# Designing a minibinder against the toxin HigB-2

The target was the toxin HigB-2 from Aquisphaera, possibly represented here by a single domain. The binding site spanned several strands and the helices and loops beside them.

Target sequence: MSHPPGFRPERLLTFIQVPPFPGQFHRLKLTDEDLRGIEITILDDPRQGVVVAGTHGLRKMRFARRGSNAGKSGAYRIFYLHLEEYGTVFLWAIILKGEAENLSAADREAIGRQVLRARQALERGVE

Starting minibinder, 64 residues: MRKKLPLYYVIFLFVLEAVKIFGKEDPLEAFKEFIDNLLRRYPEYGNKEEAKKIMEEFYKEYNQ

In silico complex, binder last:
């Protein structure tokens, strides 16, 4: 059993790593297996991450490496944005539990402006 | 290339904000690294030199 139930390879989401995610991932010494685990977790339910208030869709989710001592809570937090209409997930950041994972009101508002601007640009681009 | 402009603009906005919030990189260097990584994984998205030029143009306009 190499696939979770309901997994469909031909309906794969596109995953785009946005800086600083790749550098953070490398510094955390995470591997391709860990990345696949992150991707499968999101594919299983893209909405499982909690939307950060005011951001218009940036999600935060927990992640634990397979076989890690972090237990069920996960040692890592992943910030990602899912553009459903385009089958695309943008991985924005991966940080350790307890690091600056709480965003200020100003940061949330700034993210929200850019996400809304991005969604509007995509809507107008198809018109 | 014109049908890729909305995607590049979305990427531009997301890189700017993610670097500002979660990173400490220079945004232009972050764009260059991003373009290299993106086109390595998804070569169908376009040409590296064109994408970098487009991102530089967005950055100039943004800083107006």
């Amino acid at each position: 059993m190499s696939h979770p139930p309901g997994f469909r390879p031909e309906r794969l989401l596109t995953f785009i790593q946005v800086p600083p995610f790749p550098g953070q991932f490398h510094r955390l010494k995470l591997t391709d297996e860990d990345l696949r685990g992150i991707e499968i977790t999101i594919l299983d339910d893209p909405r499982q991450g909690v939307v950060v208030a005011g951001t218009h869709g940036l999600r935060k989710m927990r992640f634990a490496r397979r076989g890690s001592n972090a237990g069920k809570s996960g040692a890592y937090r992943i910030f990602y944005l899912h553009l459903e209409e385009y089958g695309t997930v943008f991985l924005w950041a991966i940080i350790l539990k307890g690091e600056a994972e709480n965003l200020s009101a100003a940061d949330r508002e700034a993210i929200g402006r850019q996400v809304l601007r991005a969604r509007q640009a995509l809507e107008r681009g198809v018109e | 290339m014109r049908k890729k402009l909305p995607l590049y603009y979305v990427i531009f906005l997301f890189v700017l904000e993610a670097v500002k919030i979660f990173g400490k990189e220079d945004p232009l260097e972050a764009f260059k690294e991003f373009i290299d990584n993106l086109l390595r994984r998804y070569p169908e998205y376009g040409n590296k030199e064109e994408a970098k030029k487009i991102m530089e143009e967005f950055y100039k306009e943004y800083n107006q």

All structures and binding effects were model predictions, and experiments might show otherwise.

## Design 1: F34V

Phe34, in the binder's second helix, rested against target Ile16 and Pro19. The predicted binding outlook for F34V was positive, and the substitution was kept.

Val34 only grazed the target from Ile16 to Pro19. However, binder Ile11 gained contact with target Ile16 and Phe90, and binder Tyr45 hydrogen-bonded to target Thr14, while some contacts elsewhere lapsed. Removing the bulky ring may have let the binder settle differently.

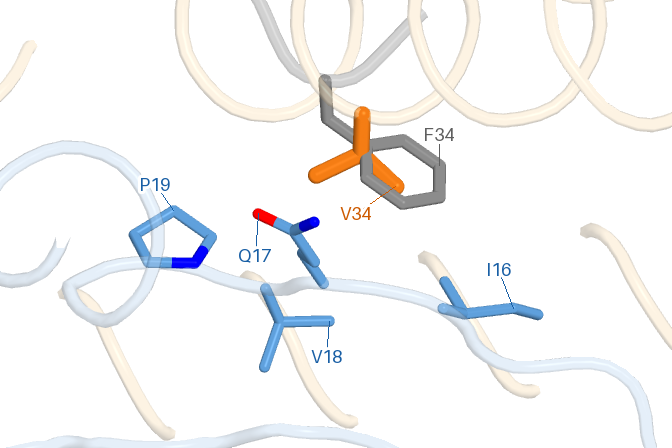
F34V near target Ile16 to Pro19, with the old side chain gray, the new one orange and target residues blue. Throughout, dashed lines are the polar contacts of just the one model drawn; the text goes by what most predictions agree on, which may be fewer bonds.

## Design 2: A18E and F22L

In the binder's first helix, Ala18 touched target Trp92, and Phe22 touched Pro20, Trp92 and Leu103. In predicted binding, the pair made the binder inferior to the best design so far.

Glu18 lay against target Pro19 and Pro20, while Leu22 had no lasting contact. A charge in nonpolar surroundings, the missing ring, or both could have been responsible.

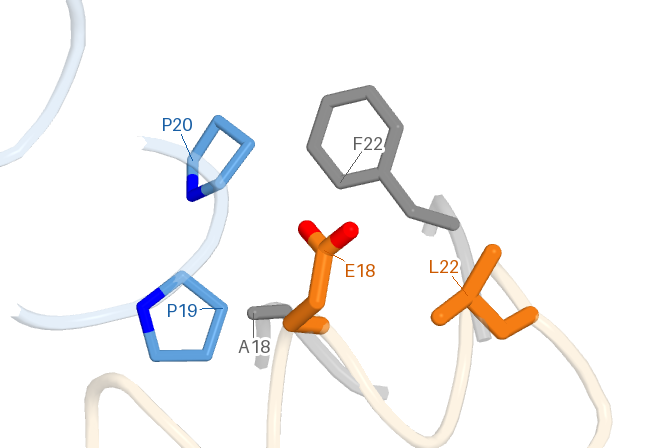
A18E and F22L near target Pro19 and Pro20, with the old binder superimposed on the new pose.

## Design 3: F22L

F22L alone replaced the ring that met target Pro20, Trp92 and Leu103. The model indicated a weaker interface.

Leu22 reached only Pro20. Aromatic faces stack well against proline, which may explain why a branched side chain served less well.

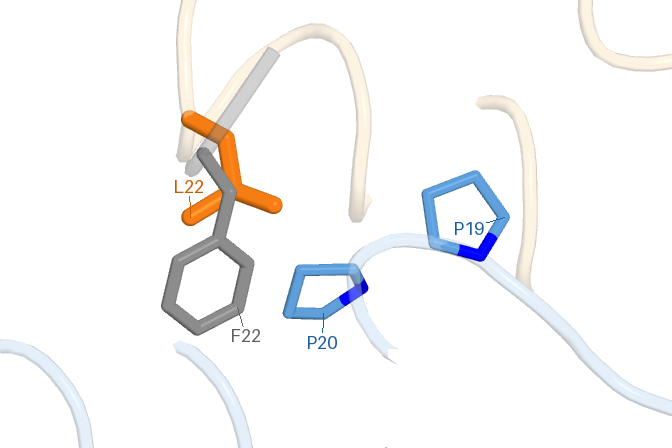
F22L beside target Pro19 and Pro20, with the old binder overlaid on the new pose.

## Design 4: K3R and E17V

In the first helix, Lys3 brushed target Tyr86, and Glu17 lay against target Ala110 and Gln114. Together, the substitutions boosted predicted binding, and both were carried forward.

Arg3 only skimmed target Gly125. Val17 retained glutamate's partners and added Trp92 and Ile111, and binder Leu13 gained a backbone hydrogen bond to target Gln114. Valine plausibly suited this largely nonpolar patch, although neither substitution was tested alone.

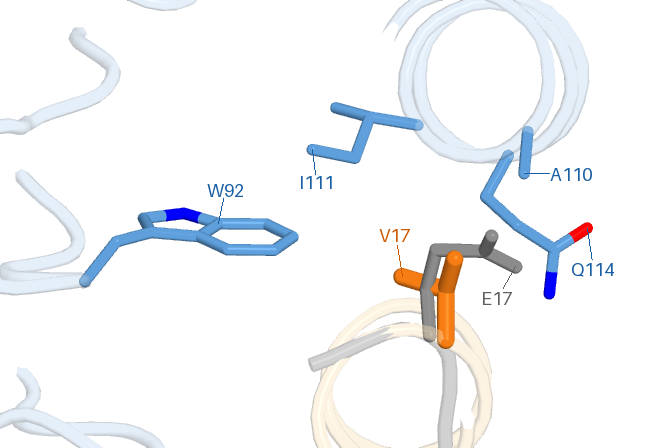
E17V among target Trp92, Ala110, Ile111 and Gln114.

## Design 5: F14Y

Phe14, in the first helix, sat among target Leu81, Phe90, Trp92, Val115 and Ala118. The computed outlook for F14Y was strongly negative.

The model could no longer place the binder reliably, so no new contacts could be assigned. This hydrophobic pocket probably offered neither room nor a hydrogen-bonding partner for the added hydroxyl.

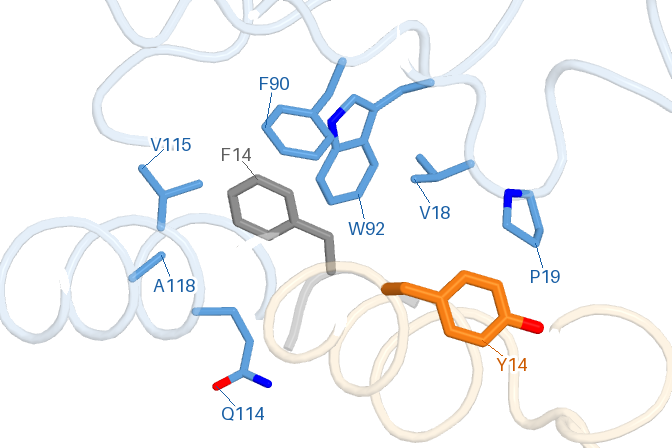
F14Y laid onto the earlier pose, near target Phe90, Trp92, Val115 and Ala118.

## Design 6: Y42H and Y45F

Both tyrosines lay in a binder loop against target Thr14. Tyr42 hydrogen-bonded to the backbone of target Phe15, and Tyr45 to Thr14. The double substitution was predicted to bind less well than the best design so far.

His42 made only glancing contact with Thr14, while Phe45 still leaned on it. Both hydrogen bonds disappeared, suggesting that one or both hydroxyls had helped anchor the loop.

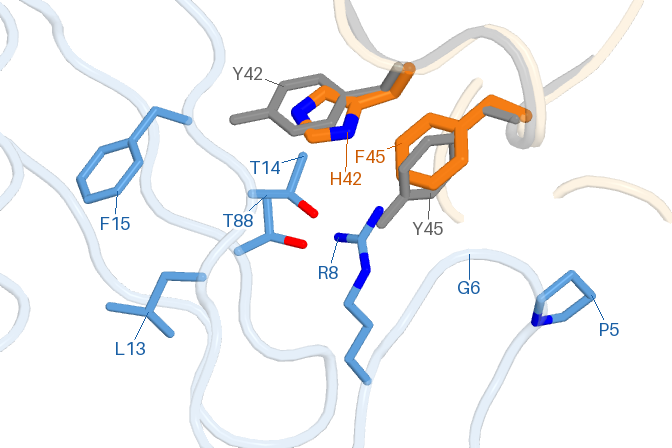
Y42H and Y45F near target Leu13, Thr14 and Phe15.

## Design 7: L38K and Y42S

Leu38, in the second helix, covered target Ile16, while Tyr42 engaged target Thr14 and the Phe15 backbone. According to the model, these substitutions greatly weakened the interface.

Neither new residue stayed in contact with the target. Binder Arg41 also lost its salt bridge to target Glu39, and Tyr45 its hydrogen bond. Charged lysine was presumably a poor partner for isoleucine, and serine too short to replace tyrosine, but their effects could not be separated.

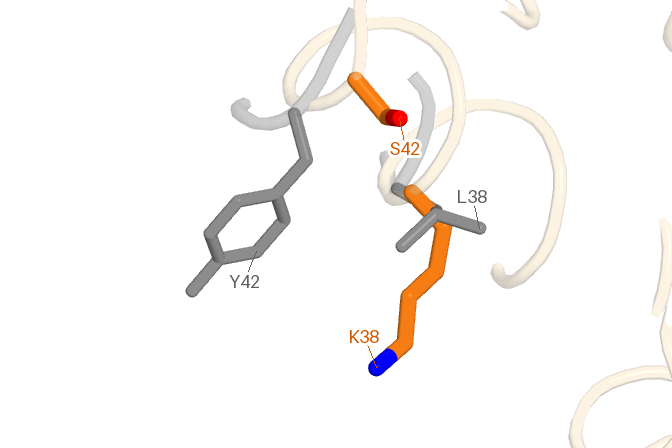
L38K and Y42S, with the old binder overlaid on the new pose and no target residue close enough to draw.

## Design 8: A18D

Binder Ala18 now lightly touched target Pro19 and Trp92. A18D reduced predicted binding.

Asp18 pressed against Pro19. Despite some gains elsewhere, binder Phe14 lost target Val115 and Ala118, and binder Val17 lost Trp92. Partly burying a carboxylate with no compensating charge was a likely cost, as it may have been for Glu18.

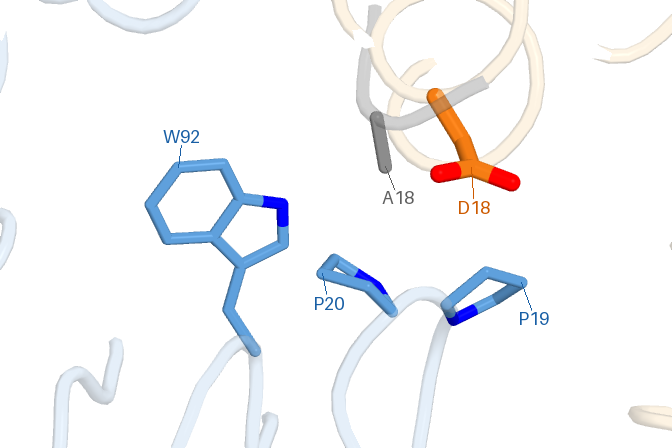
A18D beside target Pro19, Pro20 and Trp92.

## Design 9: L13Y and I21L

In the first helix, Leu13 lay along target Gln114, Arg117 and Ala118, with a backbone hydrogen bond to Gln114. Ile21 met target Asp107 and Ile111. The predicted outlook for this pair was sharply negative.

Tyr13 lost Gln114 altogether, and Leu21 exchanged Asp107 for Trp92 and Ala110. Binder Tyr9, Val10 and Val17 also lost contacts along that target helix. The larger ring may have pried the helices apart, though I21L could have contributed.

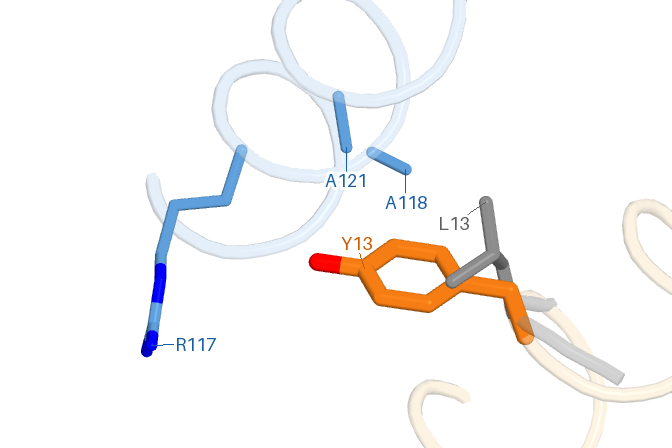
L13Y near target Arg117, Ala118 and Ala121, with the old binder superimposed on the new pose.

## Design 10: F14L

F14L replaced the binder's ring in the pocket formed by target Leu81, Phe90, Trp92, Val115 and Ala118. Predicted binding was on par with the best design so far, and the substitution was not retained.

Leu14 kept all those partners except Ala118. The pocket apparently needed a nonpolar occupant but not an aromatic one.

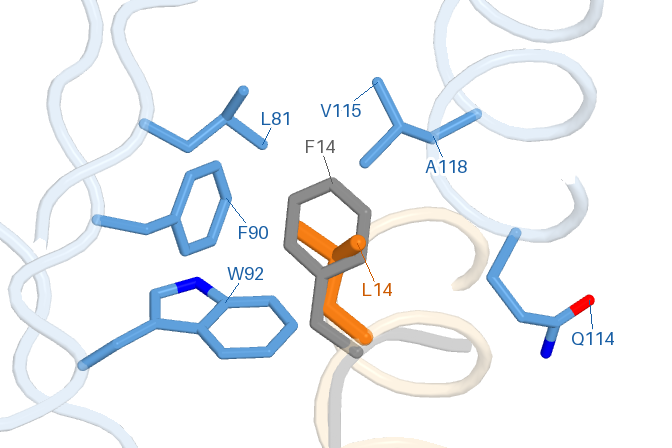
F14L among target Leu81, Phe90, Trp92, Val115 and Ala118.

## Design 11: F14I and A18N

Binder Phe14 still filled that pocket, and Ala18 still grazed target Pro19 and Trp92. The model indicated a stronger interface with the pair, which became part of the best design so far.

Ile14 contacted target Val18, Phe90 and Trp92. Asn18 lay against Trp92 and hydrogen-bonded to both it and the Pro19 backbone. Unlike aspartate, a neutral amide could donate hydrogen bonds and carried no charge to bury. This offered a plausible explanation, but Ile14 may have shared the credit.

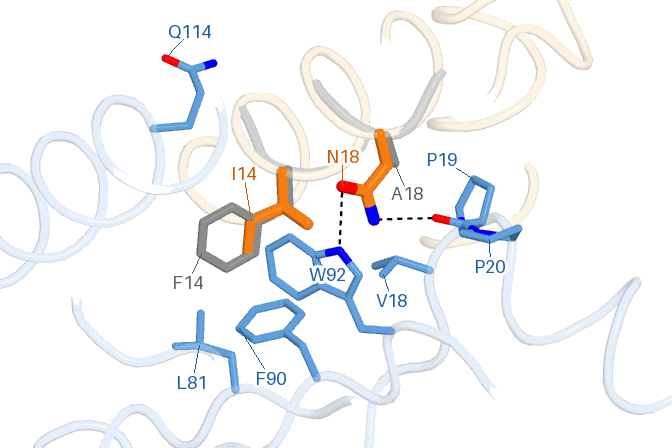
F14I and A18N near target Val18, Pro19, Phe90 and Trp92.

## Design 12: I11L and F22W

In the first helix, Ile11 touched target Ile16 and Phe90, while Phe22 now met only target Pro20. These substitutions left predicted binding about as it was and were not kept.

Leu11 lost Ile16, whereas Trp22 added Trp92 and Leu103. Either both were tolerated or their effects offset each other.

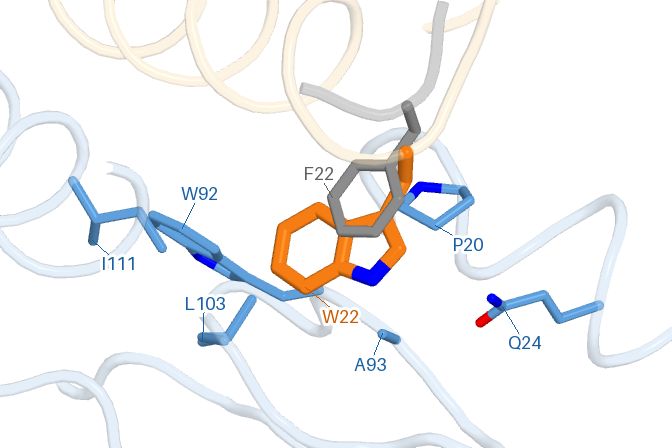
F22W near target Pro20, Trp92 and Leu103.

## Design 13: F22Y

F22Y added a hydroxyl to the binder ring resting on target Pro20. The computed outlook was neutral, so phenylalanine stayed.

Tyr22 also reached Trp92 and Leu103, but the extra contacts brought no evident benefit. This position seemed to accommodate a hydroxyl more readily than position 14.

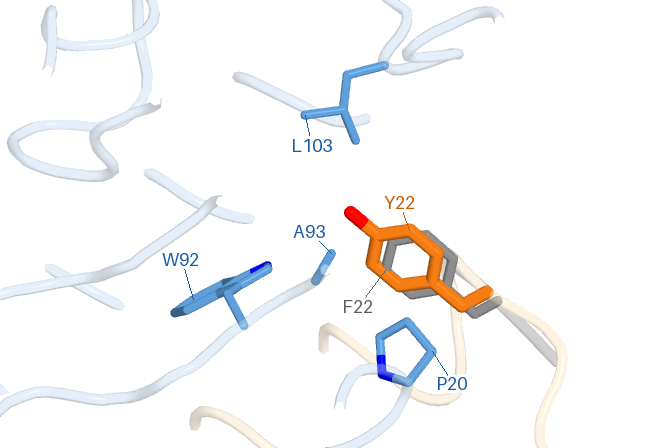
F22Y beside target Pro20, Trp92, Ala93 and Leu103.

## Design 14: L13Y and F22I

Binder Leu13 contacted target Gln114, Arg117 and Ala118, and Phe22 contacted Pro20. In predicted binding, the pair was inferior to the best design so far.

The binder shifted, and its Lys4 and Leu5 engaged target Glu85 and Tyr86. Tyr13 retained only Arg117, while Ile22 met Pro19 and Pro20. As in design 9, binder Tyr9 lost target Ala121, again hinting at crowding by Tyr13, although removing the ring at position 22 may also have hurt.

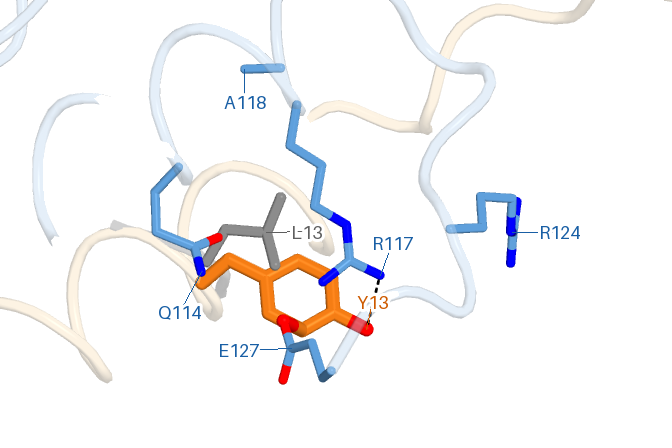
L13Y near target Gln114, Arg117 and Ala118.

## Design 15: V19L

Val19, in the binder's first helix, just brushed target Pro19. The model indicated that V19L left the interface about as strong as before, and it was not adopted.

The longer leucine made fuller contact with Pro19, but this apparently peripheral contact added little.

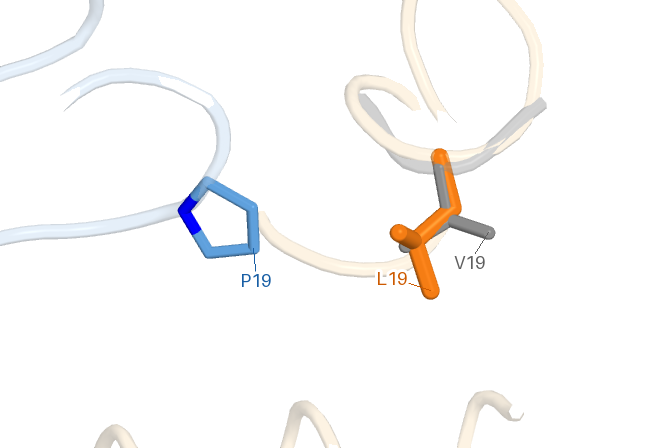
V19L beside target Pro19.

## Design 16: E25G

Glu25, in a binder loop, made only faint contact with target Pro19. E25G left predicted binding essentially unchanged and was not retained.

Gly25 had no persistent target contact, suggesting that the glutamate side chain had contributed little.

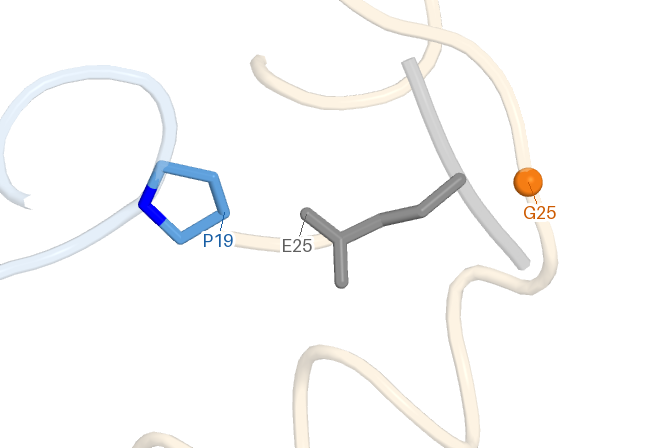
E25G near target Pro19.

## The final design and the target's preferences

Design 11 was the best overall, combining K3R, F14I, E17V, A18N and F34V. It was predicted to bind far better than the starting design, with a confidently modelled interface.

Final sequence: MRRKLPLYYVIFLIVLVNVKIFGKEDPLEAFKEVIDNLLRRYPEYGNKEEAKKIMEEFYKEYNQ

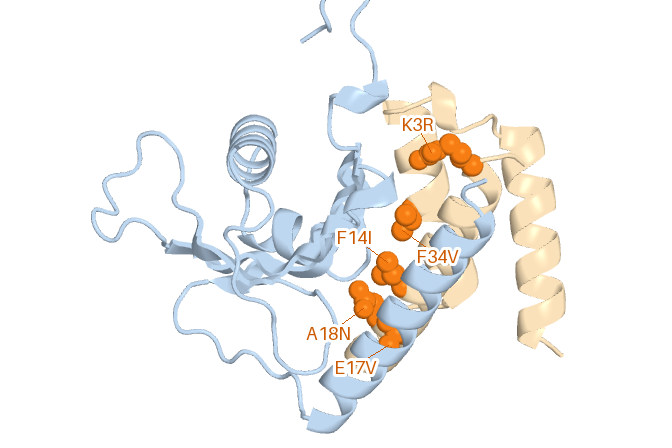
The final complex, with the target pale blue, the binder pale orange and the substituted side chains as orange spheres.

The predictions favored a largely nonpolar face on the binder's first helix. Position 14 accepted phenylalanine, leucine or isoleucine against target Phe90 and Trp92. The best design placed valine at 17 against target Ile111 and neutral asparagine at 18 between Trp92 and the Pro19 backbone, though each arrived with another substitution. Leu13 and Ile21 lined the target helix, and position 22 favored an aromatic ring beside Pro20.

On the other flank, the predictions favored valine over phenylalanine at 34, and retaining Leu38 against target Ile16, with Tyr42 and Tyr45 hydrogen-bonded to the Phe15 backbone and Thr14. They argued against tyrosine at 14, negative charge at 18 and leucine at 22. On the evidence of paired substitutions, they also discouraged tyrosine at 13, lysine at 38 and replacing the loop tyrosines.